Biochemist: A phenylalanine lies exposed on this target's sheet, between a pair of arginines and a patch of leucines. What are the two proteins?

Structural biologist: The target is a DUF4387 domain-containing protein from Jannaschia, and the binder is a helical minibinder of 67 residues. All the structures and binding effects we discuss are predicted rather than measured.

Biochemist: Here is the target sequence: MSELGQIVERIRSKNAGPFWITIDIFCNADGYERVVVIPTEVFAERLRASGLKRFDLPELNVVKISLPRPQIQGSARDRDMHGAALANVLTGMPVL

And the starting binder: SPEEQIEQLEELEDIVLEAAIAVEEASEGMSSEERKIVKRIAKIILSSIMDIIRSLLDDLEDEIESN

Modelled complex:
């Protein structure tokens, strides 16, 4: 059992406007083959999110996930923290 | 500065990712044969650009870590 962060080269997350967060999972070819087969609902459960948009970019070995921003905290600082923290949440995700 | 150069390279990285999405969307209306050709060209061009961006990011990140 490995963690996602051990399989991939890099995970980057950031705000995409005020209502969306994007997460980019950068892989080499071997890592991509392991990541691309992970069902979208596994990512959704790990992130505690719904309404995910997923883009598999095999030309670049990238899986891109966009999700609605959580509306629980209202400050701008909380918004920025949530965007950065989601990459860390995925980094620790167990993968077979 | 290295930090500013990293930010600029990450913006370029975003542009390459958006280009890859645009290729996927544009290819959906193509025949199977046309889609294979377009995706092969996109892979050659976009992965080459991304490799350069990643190499430059690695160099800048190493420079910061060594200071």
């Amino acid at each position: 059992m490995s963690e996602l962060g051990q399989i991939v080269e890099r995970i980057r997350s950031k705000n995409a406007g005020p209502f969306w967060i994007t997460i980019d999972i950068f892989c080499n070819a071997d890592g991509y083959e392991r990541v691309v087969v992970i069902p979208t609902e596994v990512f959704a459960e790990r992130l505690r999110a719904s309404g995910l948009k997923r883009f598999d970019l095999p030309e670049l070995n990238v899986v891109k996930i966009s999700l609605p921003r959580p509306q629980i905290q209202g400050s701008a600082r909380d918004r920025d923290m949530h965007g950065a923290a989601l990459a860390n949440v995925l980094t620790g995700m167990p993968v077979l | 500065s290295p930090e500013e150069q990293i930010e600029q390279l990450e913006e370029l990285e975003d542009i390459v990712l958006e280009a890859a999405i645009a290729v996927e969307e544009a290819s959906e209306g193509m025949s199977s044969e046309e889609r294979k050709i377009v995706k092969r060209i996109a892979k050659i061009i976009l992965s080459s650009i991304m490799d350069i961006i990643r190499s430059l990011l690695d160099d800048l990140e190493d420079e910061i870590e060594s200071n």

What does E24Q do in the binder's first helix?

Structural biologist: Predicted affinity rises. Binder Glu24 sits near the like charge of target Glu59, whereas neutral Gln24 hydrogen-bonds to the backbone of target Asp56. Both the relieved repulsion and the new bond plausibly help. This design becomes the baseline.

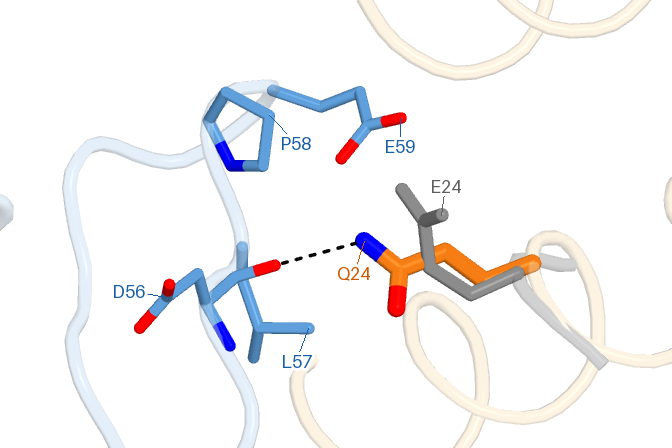
E24Q near target Asp56 and Glu59, with the old side chain gray, the new one orange and target residues blue. In every panel, a dashed line is a polar contact in that particular model; the discussion ignores those that don't recur across predictions.

Biochemist: What about E13Q with L17K?

Structural biologist: That design ranks far lower and is dropped. In the baseline, binder Glu13 forms salt bridges with target Arg10 and Arg12, while binder Leu17 rests against target Asp24, Phe26, Leu57 and Val62. The variant cannot be placed reliably. Burying lysine on that largely nonpolar patch may be costly, but neither substitution is isolated.

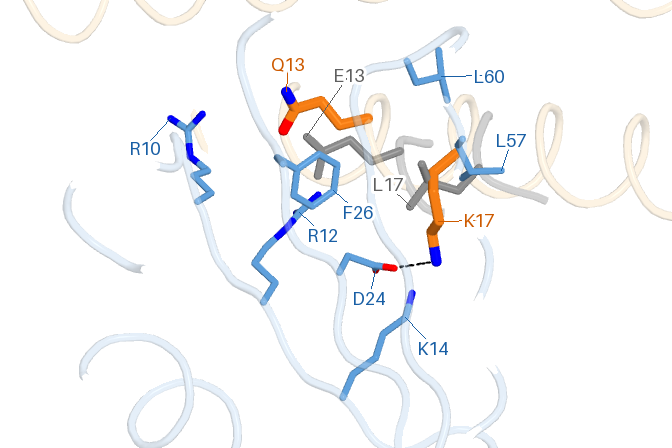
L17K and E13Q with target Arg10, Arg12, Asp24 and Phe26.

Biochemist: And A20M with I41M?

Structural biologist: The calculation favors the pair, and both join the baseline. Binder Ala20 reaches only target Leu57, but Met20 also covers target Glu59 and Leu60. In the second helix, binder Met50 gains contact with target Phe26, while position 41 has no lasting contact before or after. The longer reach at 20 is the likelier explanation, though the two change together.

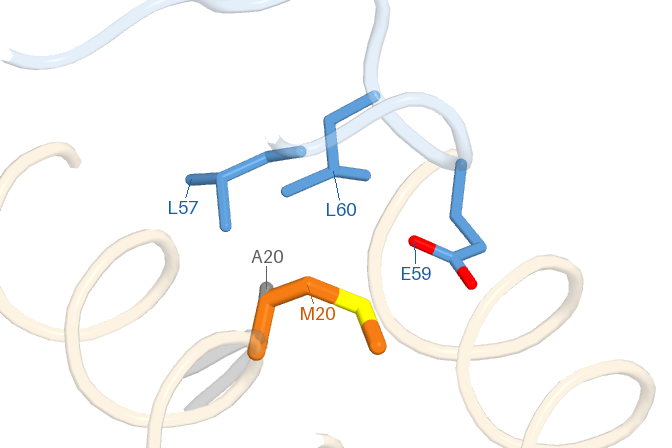
A20M beside target Leu57, Glu59 and Leu60.

Biochemist: How do M20I and Q24I fare together?

Structural biologist: Predicted affinity falls sharply, so the baseline stays. No dependable binding arrangement emerges. Isoleucine cannot reproduce the side-chain hydrogen bond from binder Gln24 to target Asp56, and its branching may fit poorly where Met20 lies. Either could be responsible.

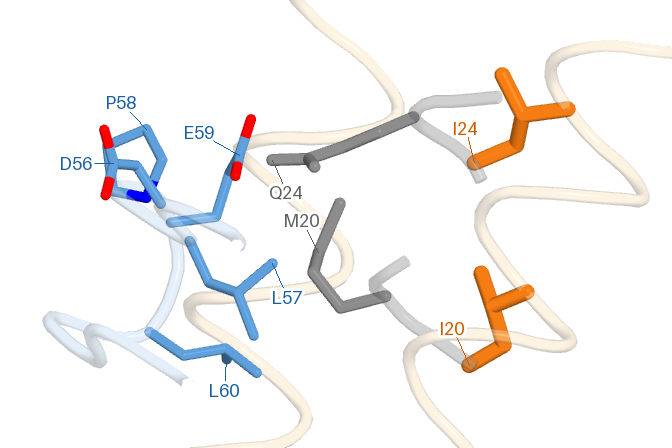
M20I and Q24I overlaid on the earlier pose, near target Asp56, Leu57 and Leu60.

Biochemist: What happens with V16L?

Structural biologist: The ranking hardly moves, and binder Val16 stays. Either side chain only grazes target Leu60, so the extra carbon seems to add no useful packing.

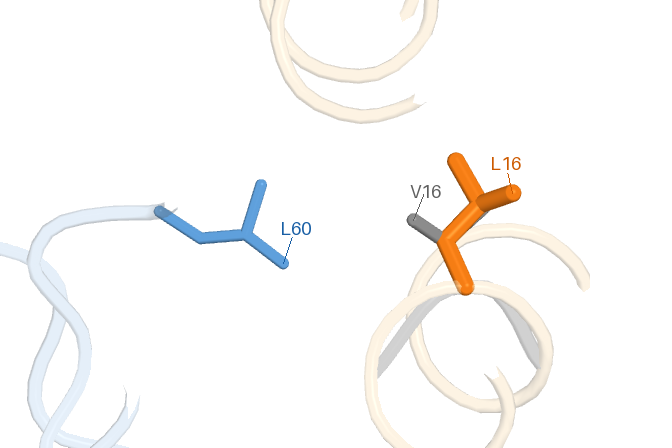
V16L next to target Leu60.

Biochemist: And M20L?

Structural biologist: It comes out about level, so Met20 remains. Leucine covers the same target residues, Leu57, Glu59 and Leu60, suggesting that either nonpolar chain can fill this space. Elsewhere, binder Leu46 picks up target Leu60, while binder Met50 leaves target Phe26.

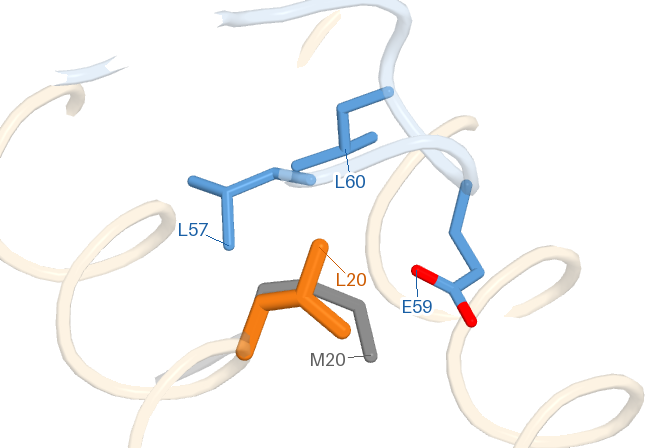
M20L with target Leu57, Glu59 and Leu60.

Biochemist: What about E13V with I21R?

Structural biologist: This design is strongly disfavored and set aside. Valine cannot form the salt bridges of binder Glu13, and arginine puts a charge where binder Ile21 nestles against target Phe55, Leu57 and Lys64. Both are plausible penalties, but the modelled complex is too uncertain to show new contacts.

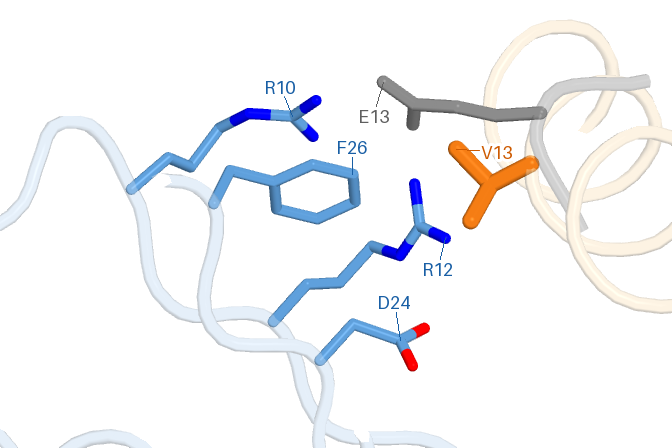
E13V superimposed on the earlier pose, with target Arg10, Arg12 and Phe26.

Biochemist: How does D14E with Q24K compare?

Structural biologist: Predicted affinity is essentially unchanged, and neither is kept. Binder Glu14 retains the salt bridge to target Arg12 but trades target Lys14 for Lys64. Binder Lys24 preserves the backbone bond to target Asp56, pairs with target Glu59 and touches target Leu57, which binder Met20 gives up. Gains and losses may cancel.

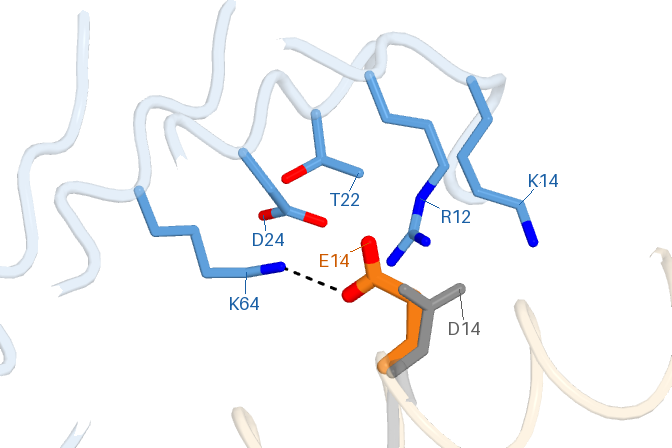
D14E among target Arg12, Lys14, Asp24 and Lys64.

Biochemist: What does M20G do?

Structural biologist: It is expected to hurt, so methionine stays. Glycine only brushes target Leu57 and loses target Glu59 and Leu60. Binder Leu17 also loses target Leu57, and binder Met50 loses target Phe26. This single substitution supports a packing role for position 20, although glycine may also loosen the helix.

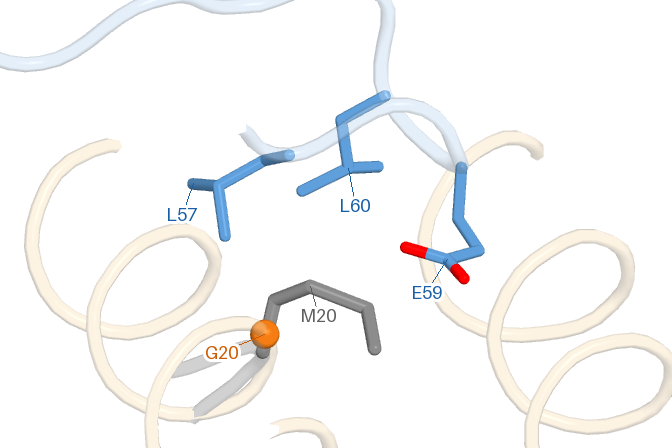
M20G opposite target Leu57, Glu59 and Leu60.

Biochemist: And D14E with L17F?

Structural biologist: The design roughly ties with the baseline and is not adopted. Binder Phe17 adds target Leu60 to leucine's contacts, and binder Glu14 again switches lysines. However, binder Ile21 loses target Leu57 and Lys64, and binder Glu61 replaces Glu13 as a partner for target Arg10. The contacts seem redistributed with little net gain.

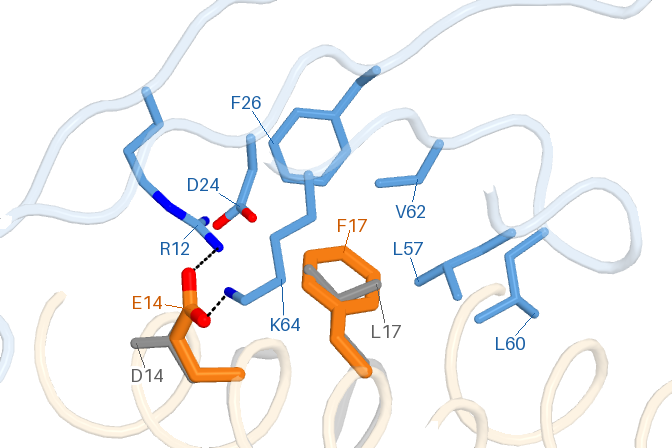
L17F and D14E with target Arg12, Phe26, Leu60 and Lys64.

Biochemist: What comes of L17I with S47G?

Structural biologist: It ranks higher, and both substitutions enter the baseline. Binder Ile17 keeps target Asp24 and Phe26 but loses Leu57 and Val62, while binder position 47 still just skims target Glu59 and Leu60. Binder Glu10 gains a salt bridge to target Arg12, binder Val16 settles against target Leu60, and binder Arg54 hydrogen-bonds to the backbone of target Cys27. Binder Met50 loses target Phe26. A subtle reseating may explain the gain, but neither substitution can be credited alone.

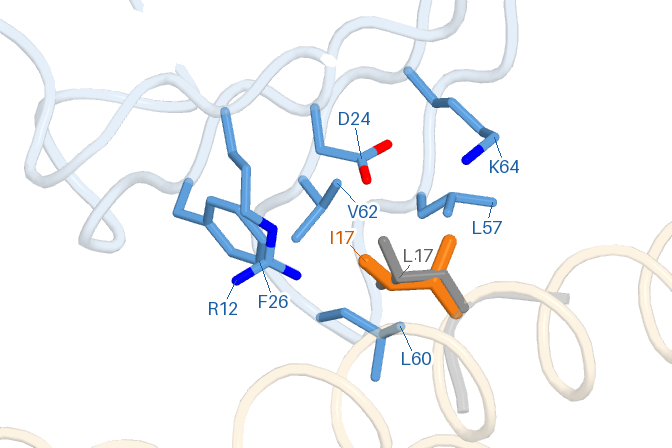
L17I facing target Asp24, Phe26, Leu57 and Val62.

Biochemist: What about E13Q with L57I, at the binder's own Leu57?

Structural biologist: The calculation has no real preference, so the baseline holds. Binder Gln13 replaces two salt bridges with a hydrogen bond to target Arg12 and still lies against target Phe26, which binder Met50 regains. Binder position 57 hardly reaches target Arg10 either way. Binder Asp58 and Glu61 now pair with that arginine, and binder Arg54 no longer crowds it, which may compensate.

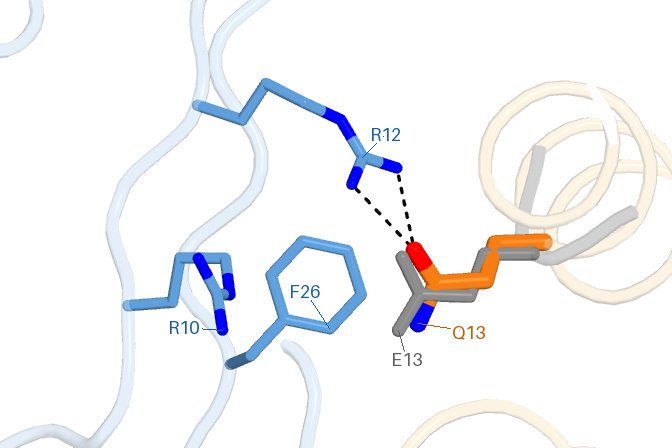
E13Q near target Arg10, Arg12 and Phe26.

Biochemist: And E13Q with S48G?

Structural biologist: Predicted affinity again holds steady, and neither carries forward. Binder Gln13 behaves as before, binder Glu61 again pairs with target Arg10, and position 48 makes no persistent contact. Glutamine's tolerance here points toward L17K as the earlier problem, though that baseline differs.

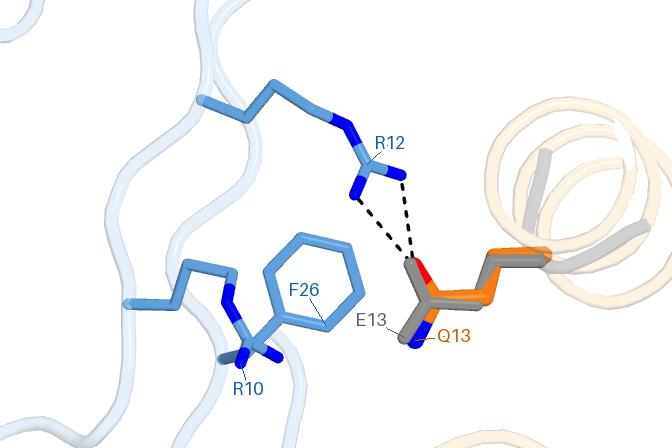
E13Q in this design, with target Arg10, Arg12 and Phe26.

Biochemist: How does I52T do?

Structural biologist: It ranks about the same and is not kept. Neither side chain engages the target consistently, which probably explains the indifference.

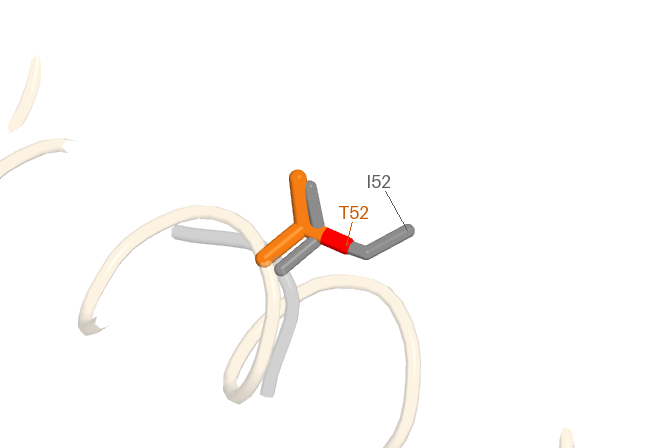
I52T, with no target residue close enough to draw.

Biochemist: And R54N?

Structural biologist: Little change is expected, and binder Arg54 stays. It pairs with target Glu9 and bonds to the backbone of target Cys27, but sits near positive target Arg10. Asparagine hydrogen-bonds to Arg10 instead, while binder Glu10 loses its bridge to target Arg12. Lost attraction may offset relieved repulsion.

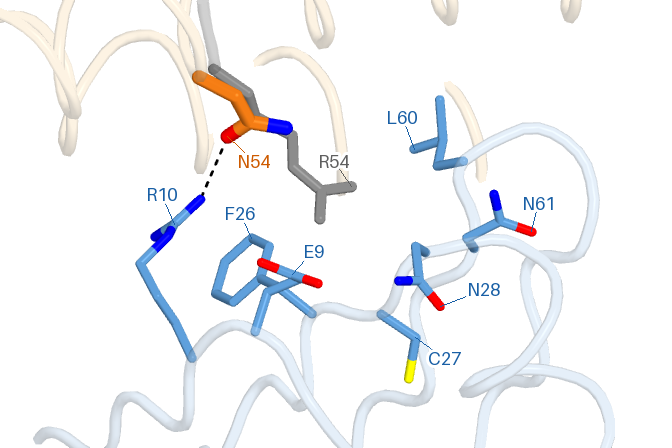
R54N with target Glu9, Arg10 and Cys27.

Biochemist: What does L57I do alone?

Structural biologist: It leaves the ranking much as it is, so the binder keeps leucine. Both side chains make only glancing contact with target Arg10.

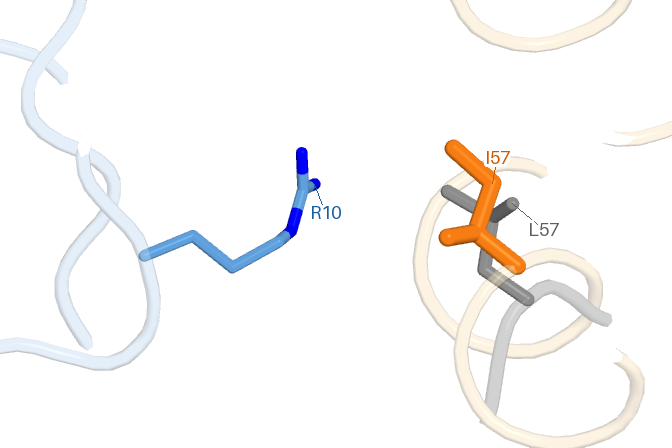
Binder L57I beside target Arg10.

Biochemist: Which design is best overall?

Structural biologist: The one carrying E24Q, A20M, I41M, L17I and S47G, whose predicted affinity is far above that of the start. Its modelled interface is confident, and its sequence is: SPEEQIEQLEELEDIVIEAMIAVQEASEGMSSEERKIVKRMAKIILGSIMDIIRSLLDDLEDEIESN

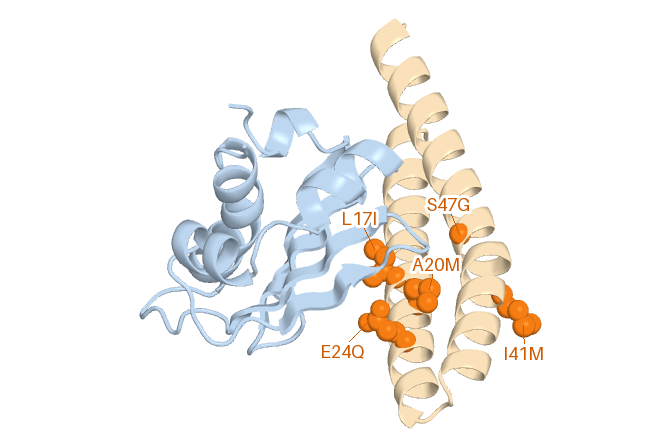
The final complex, with the target pale blue, the binder pale orange and side chains that differ from the start as orange spheres.

Biochemist: So what does this target want from a binder?

Structural biologist: The predictions favor a nonpolar stripe along the first helix: binder Ile17 over target Phe26, methionine or leucine at 20 across target Leu57 and Leu60, and binder Ile21 against target Phe55. Binder Val16 and Met50 add packing on target Leu60.

Around that stripe, binder Glu10, Glu13, Asp14 and Glu18 meet the positive patch of target Arg10, Arg12, Lys14 and Lys64, although glutamine can serve at 13. Binder position 24 is best given a hydrogen-bond donor, such as glutamine, for the backbone of target Asp56.

The calculations disfavor glutamate at 24 and glycine at 20. Paired substitutions also suggest, less certainly, avoiding positive charges at 17 and 21, valine at 13, and isoleucines together at 20 and 24.